Side-chain replacements in a nanobody facing a HotDog ACOT-type domain-containing protein from Bifidobacterium

The target was a HotDog ACOT-type domain-containing protein from Bifidobacterium, and the sequence used may be one domain of it. The binder was a nanobody (VHH). Both chains are numbered sequentially from the first residue shown, so binder numbers do not follow an antibody scheme.

Target sequence: MTESIYKVHIGDFFVEPRMLNHLRITHGGAMIRECDSALGLLAEKYVNGRVLTVSIRDFSFKQRTHVGDRIDFEVTMIATSTHTMTFYVNVLMLGFGRQPVTVGEGVFVFIAVDENFNPSPVPALEVHSSDQEKFIRAVRKRYGLSLDDVAAA

Starting design: QVQLQESGGGLEQAGDSLRLSCAASGLTDSVVLEGWFRQAPGKEREFVAYISLSFDRPYYTNSVKGRFTISRDNAKNTVYLQMNSLKPEDTAVYYCARLELYLRGGVYEPIYYWGQGTQVTVSS

Folding the sequences together gives this model.
Amino acid sequence: MTESIYKVHIGDFFVEPRMLNHLRITHGGAMIRECDSALGLLAEKYVNGRVLTVSIRDFSFKQRTHVGDRIDFEVTMIATSTHTMTFYVNVLMLGFGRQPVTVGEGVFVFIAVDENFNPSPVPALEVHSSDQEKFIRAVRKRYGLSLDDVAAA
Amino acid sequence: QVQLQESGGGLEQAGDSLRLSCAASGLTDSVVLEGWFRQAPGKEREFVAYISLSFDRPYYTNSVKGRFTISRDNAKNTVYLQMNSLKPEDTAVYYCARLELYLRGGVYEPIYYWGQGTQVTVSS
Repeated sequence: MTESIYKVHIGDFFVEPRMLNHLRITHGGAMIRECDSALGLLAEKYVNGRVLTVSIRDFSFKQRTHVGDRIDFEVTMIATSTHTMTFYVNVLMLGFGRQPVTVGEGVFVFIAVDENFNPSPVPALEVHSSDQEKFIRAVRKRYGLSLDDVAAA
Repeated sequence: QVQLQESGGGLEQAGDSLRLSCAASGLTDSVVLEGWFRQAPGKEREFVAYISLSFDRPYYTNSVKGRFTISRDNAKNTVYLQMNSLKPEDTAVYYCARLELYLRGGVYEPIYYWGQGTQVTVSS
């Protein structure tokens, strides 16, 4: 029933002029907004319901991006609670004939809610491979999250 | 401790306007949502409007779309609900609400905080 969310790609767009800051490089807030929108749709699908962004933690950008750069968001669900989902995001810049380059990363937390904005259930994270397990453990350790209950099913 | 204080309620005629305020104290950085709920006599509390702290994006229940506007003054840590074109069915106690998450035991847990409510009455 529950799909594995491990290195799923949810972006694929070109940086547009409206995303630039006054120095004509991509505004960090604009990138975060694009990621939140795309990730929100993924989270809504996962819970089959309404979600809200709770927190965006430790989002950092490692390289500048400019108009015409092709951006992709690679996401992994790294934790769930009864009502929340925690995603790790790797922001990739795609090059023609080149390997993707990480230009940023961060963590998003979403909460599932019903029509009255009360917390609603979230399907528990399922780990389906040792590669996924190792990745989740490494990321959780980096962000100070619990390492309990990561083992593959 | 988070405390929420509503103000601005009152008695109005249909078609009039009213602005509610919600001042918050004891803030944390974990706020998900600030907004307004209402409860009419004999009915369940219902969602009216909220605004996401992360993106200042408002959401409204269908019956108030186009008439009510939620906004936030970050400097004053205050959320406003501008209620235009009031109708008798808007009569209710209006509650300010804040949803926060705590990181506890390595997982995020939600908590709602509520104000004490302010009465809005709209006569026909």

All structures and outcomes below were computed; no experiment has yet tested any of them.

In the starting model, the binder lay across target strands carrying Leu52 to Arg57, Thr84 to Thr86, and Val109 to Ile111, together with neighboring loops. In CDR1, binder Val32 packed on target Val54. Framework residues Phe37 and Phe47 rested on target Asn116 and Phe117. In CDR2, binder Tyr50 met target Leu52 and Phe117, while binder Phe55 sat among target Ile32, Arg33, Asp36, Thr53 and Ile56. CDR3 supplied the rest: Leu99 on target Ile111, Leu101 on target Val54 and Val109, Pro110 on target His83 and Ile111, and Tyr112 on target Phe117 and Pro119, with a hydrogen bond to the backbone of Phe117. Binder Tyr108 hydrogen-bonded to target Arg57, packed on Val109, and used its own backbone to bond with Ser81 and Thr84.

Each candidate below was compared with the best design so far, which at the outset was the starting design.

1. Following Leu103Phe, predicted binding to the target was essentially unaltered, and the starting design was retained. In CDR3, Leu103 had only grazed target Leu145, whereas Phe103 packed against it. The larger aromatic ring probably accounts for the added contact, but that contact brought no clear predicted benefit.

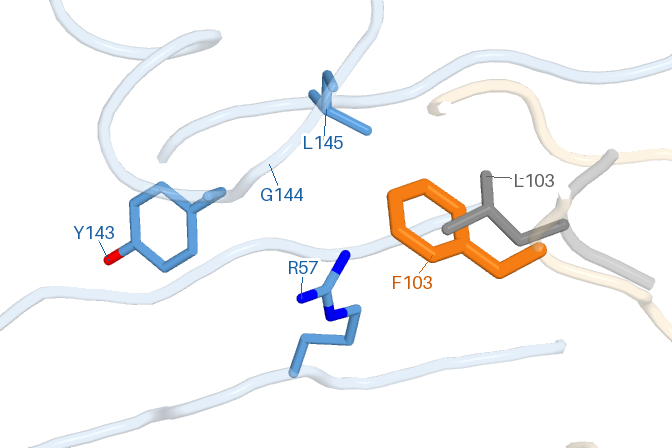
Leu103Phe, with the old side chain in gray, the new one in orange, and target residues Arg57, Tyr143, Gly144 and Leu145 in blue. These views use one predicted model apiece and draw its polar contacts as dashes; the description keeps to bonds found in a majority of the models.

2. Candidate 2 carried Ser30Gln + Tyr108Thr + Pro110Gln; the predicted call was a large reduction in binding, and the starting design stayed in place. Ser30 had no steady contact with the target, but Tyr108 and Pro110 both contributed to the CDR3 interface. The model gave no reliable pose for the variant, so its new contacts cannot be described. Threonine is smaller than tyrosine and lacks its aromatic ring, which may have contributed; the three effects cannot be separated.

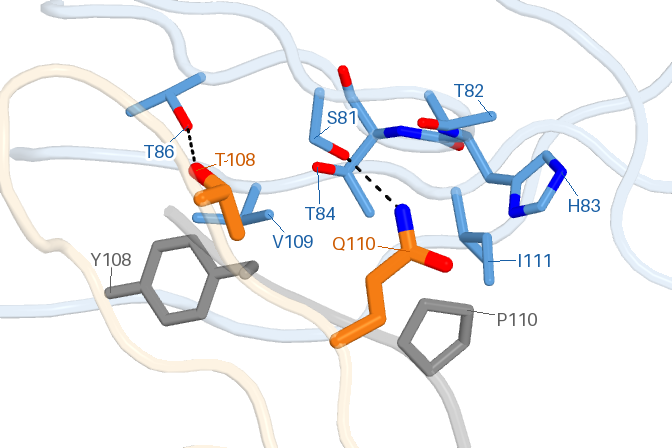
Tyr108Thr and Pro110Gln, shown with target residues Ser81, Thr82, His83, Thr84, Thr86, Val109 and Ile111.

3. Relative to the best design so far, Phe55Tyr + Leu99Met + Tyr108Arg was predicted to make the interaction with the target weaker, and it was not carried forward. The replacements touched three established contact points: Phe55 in CDR2, Leu99 against target Ile111, and Tyr108 beside target Arg57. No dependable pose was obtained. Arginine at 108 would place a positive charge near another arginine, a plausible source of repulsion, although its share of the loss is unknown.

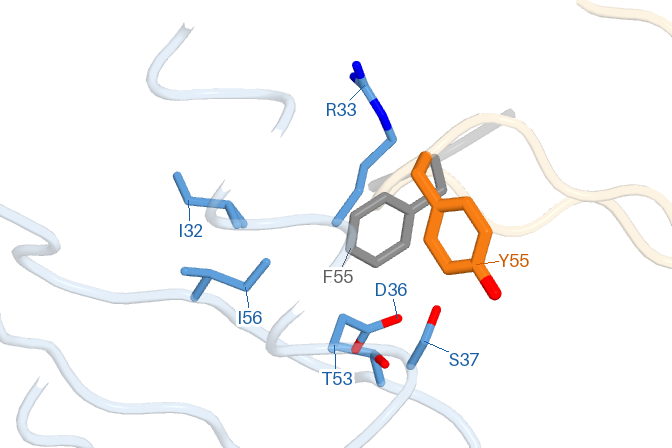
Phe55Tyr laid onto the earlier design's pose, shown with target residues Ile32, Arg33, Asp36, Ser37, Thr53 and Ile56.

4. Following Val32Thr + Gly106Glu, binding to the target was predicted to be reduced, so the starting design was kept. Val32 in CDR1 had packed on target Val54, and Gly106 in CDR3 had lightly touched target Leu145 and Ser146. The variant's binding pose was too uncertain to interpret. Threonine is more polar than valine, and glutamate adds bulk and negative charge where glycine had no side chain; either change could have contributed.

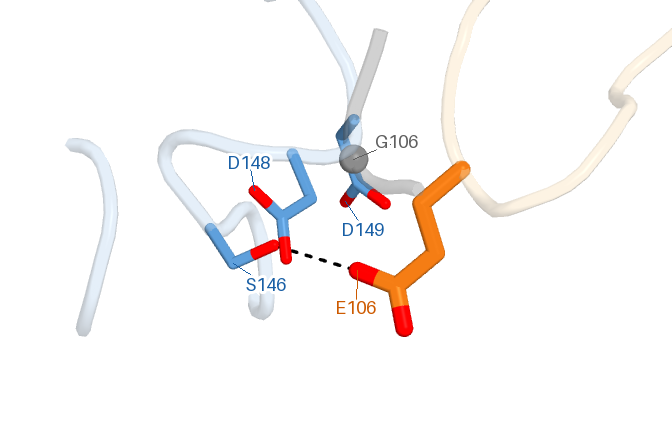
Gly106Glu, shown with target residues Ser146, Asp148 and Asp149.

5. Candidate 5 combined Leu33Asn + Leu101Tyr + Leu103Met; the predicted call was reduced binding, and the starting design remained the reference. Leu33 in CDR1 had made light contact with target Leu52 and Phe117, Leu101 had packed on target Val54 and Val109, and Leu103 had skimmed Leu145. With no trustworthy pose for the variant, the new contacts are unknown. Asparagine's polarity seems poorly matched to the nonpolar surroundings of position 33, but the loss cannot be assigned to one replacement.

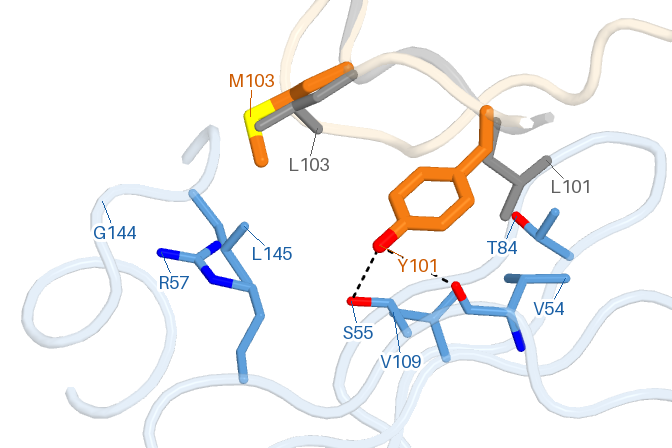
Leu101Tyr and Leu103Met, shown with target residues Val54, Ser55, Arg57, Thr84, Val109, Gly144 and Leu145.

6. Relative to the best design so far, Ser54Asn was predicted to make the interaction with the target neither appreciably stronger nor weaker, and the starting design was retained. Ser54 in CDR2 had made slight contact with target Val54. Asn54 instead formed a side-chain hydrogen bond to the backbone of target Thr53. This extra polar contact did not translate into a clear predicted gain, and the contacts alone do not show why.

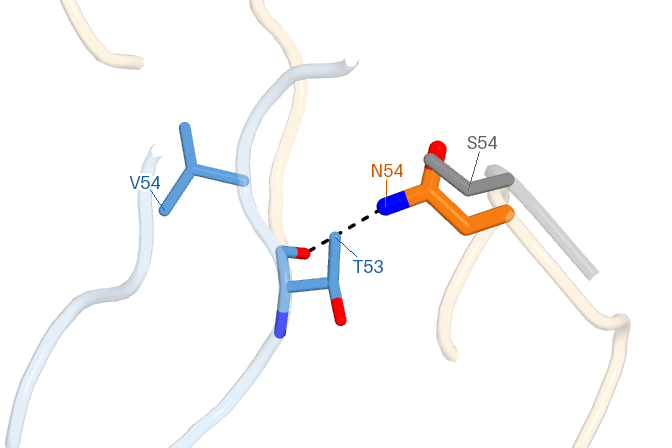
Ser54Asn, shown with target residues Thr53 and Val54.

7. Following Val32Tyr + Tyr108Ser, binding to the target was predicted to be reduced, and the candidate was set aside. Val32 had packed on target Val54, while Tyr108 had combined its hydrogen bond to target Arg57 with packing on Val109. The model did not settle on a pose that could be read with confidence. Serine is much smaller than tyrosine and could not offer the same aromatic surface, but the simultaneous change at position 32 prevents a firm assignment.

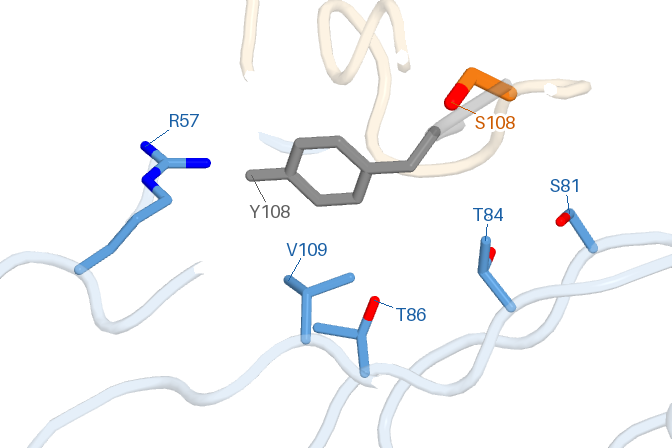
Tyr108Ser, shown with target residues Arg57, Ser81, Thr84, Thr86 and Val109.

8. Candidate 8 carried Val107Ile + Tyr112Gly; the predicted call was a large enhancement of binding, and it became the best design so far. Ile107 lightly touched target Ser81 and Ser146, where Val107 had touched only Ser81. Gly112 gave up the tyrosine's packing on target Phe117 and Pro119 and its hydrogen bond to the backbone of Phe117. Elsewhere, binder Ser54 gained a hydrogen bond to the backbone of target Val54, and Pro110 packed on Thr84, while Phe55 lost its packing on Arg33. These contacts do not explain so large a gain, and the two replacements were not separated.

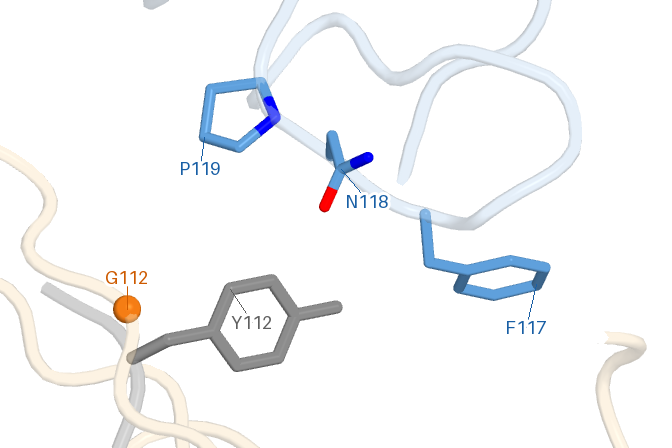
Tyr112Gly, shown with target residues Phe117, Asn118 and Pro119.

9. Relative to the best design so far, Ile107Leu + Pro110Gln was predicted to make the interaction with the target much weaker, and candidate 8 was retained. Leu107 shifted its light contacts to target Ala79 and Thr80. Gln110 hydrogen-bonded to target His83 and packed on His83, Ile111 and Pro119, but the packing on Thr84 was lost, as was that of binder Tyr108. Binder Phe55 gained contact with target Ile32, and binder Arg57 formed a salt bridge with target Asp36. None of this offset the predicted loss, perhaps because a polar glutamine suits the nonpolar part of this site poorly.

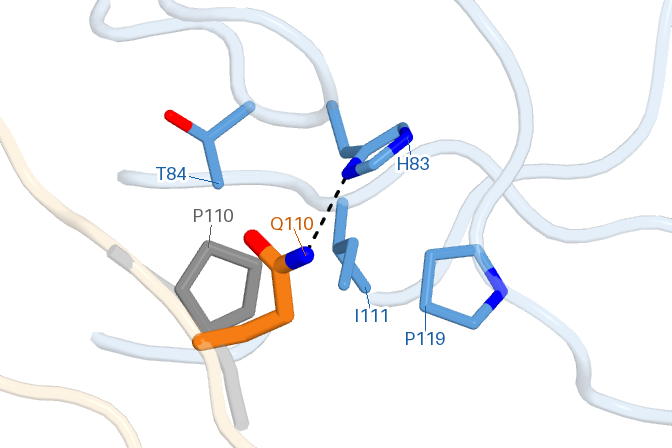
Pro110Gln, shown with target residues His83, Thr84, Ile111 and Pro119.

10. Following Phe55Gln, predicted binding to the target was greatly reduced, and candidate 8 remained the best design so far. Phe55 had packed on target Asp36, Thr53 and Ile56; Gln55 kept only faint contact with Asp36 and Thr53. Binder Ser54 also lost its hydrogen bond to the backbone of target Val54, Leu99 its packing on Ile111, and Tyr108 its packing on Thr84. Because this was a single replacement, the loss can be assigned to position 55, where glutamine probably supplied too little hydrophobic surface.

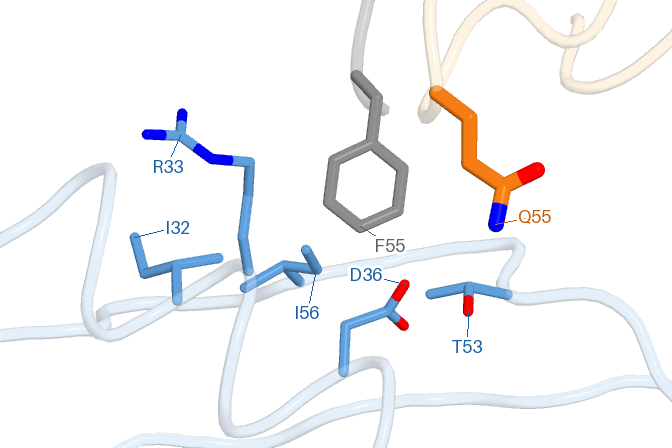
Phe55Gln, shown with target residues Ile32, Arg33, Asp36, Thr53 and Ile56.

11. Candidate 11 combined Leu33Phe + Leu101Glu + Tyr108Asn; the predicted call was a large reduction in binding, and candidate 8 was kept. Leu33 had packed on target Leu52, Leu101 on Val54, and Tyr108 on Thr84, Val109 and Leu145 while hydrogen-bonding to Arg57. The variant lacked a pose firm enough to analyze. A charged glutamate is a poor match for the nonpolar Val54, which may have contributed, but the combination leaves each effect unresolved.

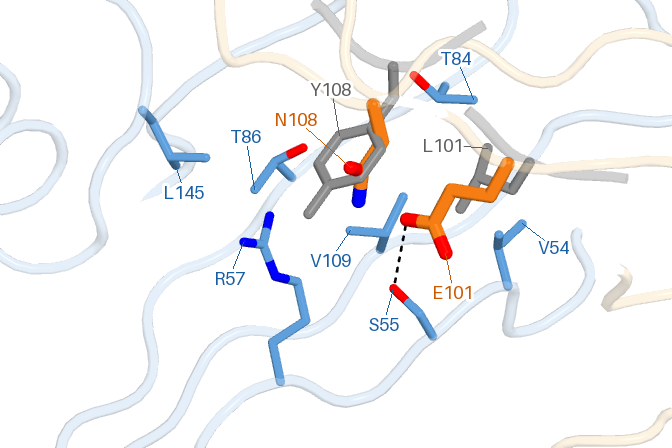
Tyr108Asn and Leu101Glu, shown with target residues Val54, Ser55, Arg57, Thr84, Thr86, Val109 and Leu145.

12. Relative to the best design so far, Pro110Ile was predicted to make the interaction with the target stronger, and it became the new best. Ile110 kept the packing on target His83 and Ile111, exchanged Thr84 for Pro119, and probably benefited from its larger hydrophobic side chain. The backbones of binder Arg45 and Phe47 gained hydrogen bonds to target Asn116, on which Phe47 also packed. Some contacts disappeared: Phe37 with Asn116, Leu99 with Ile111, and Tyr108 with Thr84.

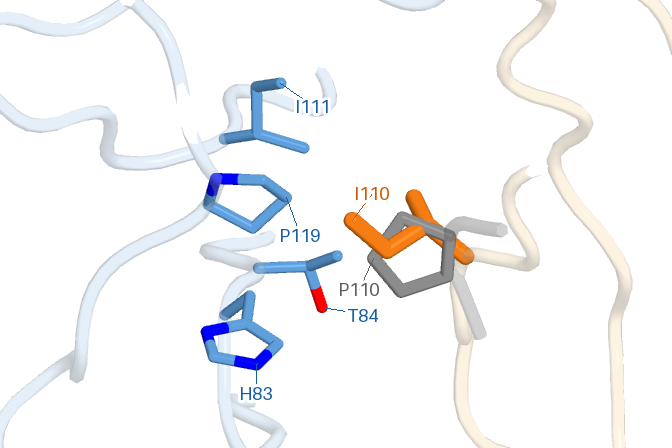
Pro110Ile, shown with target residues His83, Thr84, Ile111 and Pro119.

13. Following Ser54Ile + Ile110Leu + Gly112Gln, binding to the target was predicted to be enhanced, and this candidate became the best design so far. Ile54 exchanged the serine's hydrogen bond to the backbone of target Val54 for packing on Thr53, Val54, Ser55 and Ile56. Leu110 kept Ile111 and Pro119 but lost His83, and Gln112 lightly touched Pro119. Binder Tyr108 regained Thr84 but lost its packing on Arg57, while Leu33 and Leu101 no longer packed on Val54. The hydrophobic surface of Ile54 is a likely contributor, though the three replacements were not tested apart.

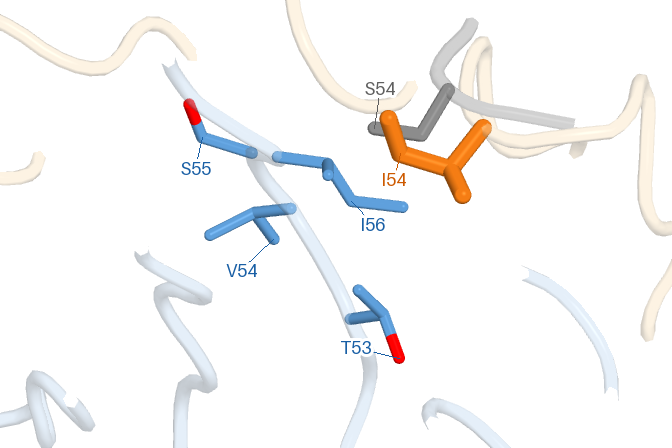
Ser54Ile, shown with target residues Thr53, Val54, Ser55 and Ile56.

14. Candidate 14 carried Tyr50Leu + Phe55Glu + Tyr108Leu; the predicted call was reduced binding, and candidate 13 was retained. Leu50 still packed on target Phe117. Glu55, however, replaced a broad hydrophobic contact with a negative charge close to target Asp36, a likely source of repulsion. Leu108 kept backbone hydrogen bonding to Ser81 and packing on Leu145, but lost the hydrogen bond to Arg57 and packing on Val109. The salt bridge between binder Arg57 and target Asp36 was also lost. The individual contributions remain unresolved.

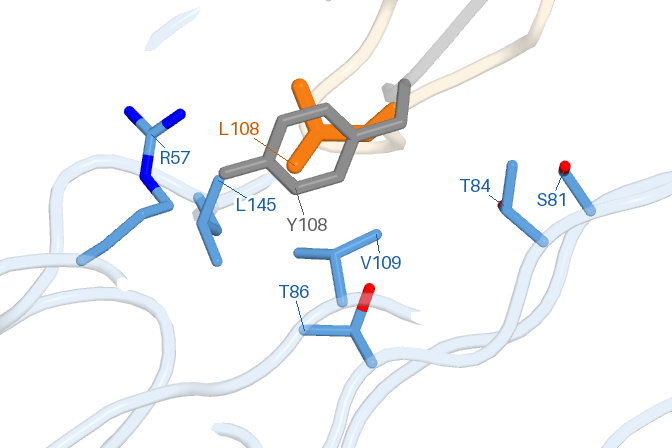
Tyr108Leu, shown with target residues Arg57, Ser81, Thr84, Thr86, Val109 and Leu145.

15. Relative to the best design so far, Leu33Lys + Leu101Thr + Tyr108Leu was predicted to make the interaction with the target much weaker, and it was not adopted. Leu33 had packed on target Leu52, Leu101 had made light contacts around Val54 and Val109, and Tyr108 had bridged Arg57 and nearby nonpolar residues. No pose was secure enough to show what replaced them. A charged lysine beside Leu52 is an unfavorable match and may have contributed, but the joint changes prevent separate assignment.

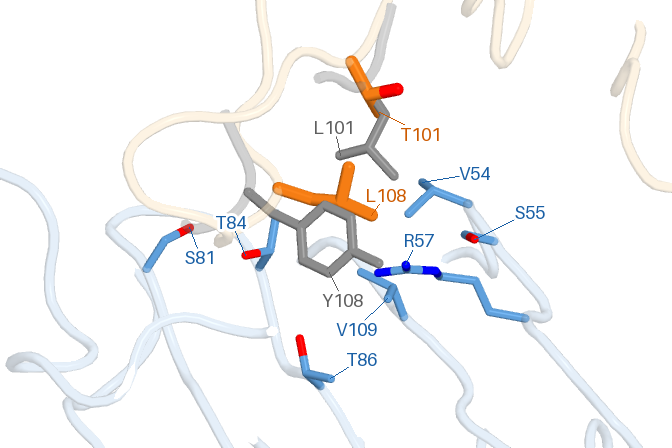
Tyr108Leu and Leu101Thr, shown with target residues Val54, Ser55, Arg57, Ser81, Thr84, Thr86 and Val109.

The best design overall was candidate 13, predicted to bind far more strongly than the starting design. It differed from the start by Ser54Ile + Val107Ile + Pro110Leu + Tyr112Gln.

Final design: QVQLQESGGGLEQAGDSLRLSCAASGLTDSVVLEGWFRQAPGKEREFVAYISLIFDRPYYTNSVKGRFTISRDNAKNTVYLQMNSLKPEDTAVYYCARLELYLRGGIYELIQYWGQGTQVTVSS

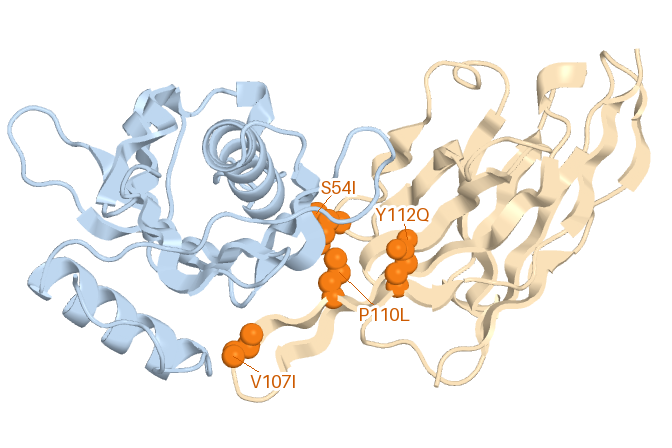
The whole final complex, with the target in pale blue, the binder in pale orange, and the side chains that differ from the start as orange spheres.

What this target wants from a binder, according to the predictions, is a largely hydrophobic surface with a few well-placed polar contacts. The clearest requirement was at binder position 55, where phenylalanine packed near target Ile32, Asp36 and Ile56. Glutamine alone caused a large predicted loss; tyrosine and glutamate also appeared in weaker candidates, but only alongside other changes. A negative charge there is best avoided because of Asp36, whereas binder Arg57 can pair with that same residue.

Position 110 favored an aliphatic side chain facing target Ile111 and Pro119. Isoleucine improved on proline by itself, and leucine was carried forward in a combination. Both candidates with glutamine there fared much worse, although neither isolated it. At position 54, asparagine's hydrogen bond brought no clear gain, while isoleucine's packing accompanied an improvement shared with two other replacements.

The predictions also favored keeping Tyr108, which joins a hydrogen bond to target Arg57 with packing on Val109 and Leu145. Every candidate that replaced it was weaker, but always with other changes present. The same caution applies to keeping aliphatic residues at 32, 33 and 101, near target Leu52 and Val54, and to avoiding polar or charged side chains there. Position 103 tolerated phenylalanine. Tyrosine at 112 proved dispensable in combination despite its visible contacts, a reminder that more contacts need not mean stronger predicted binding.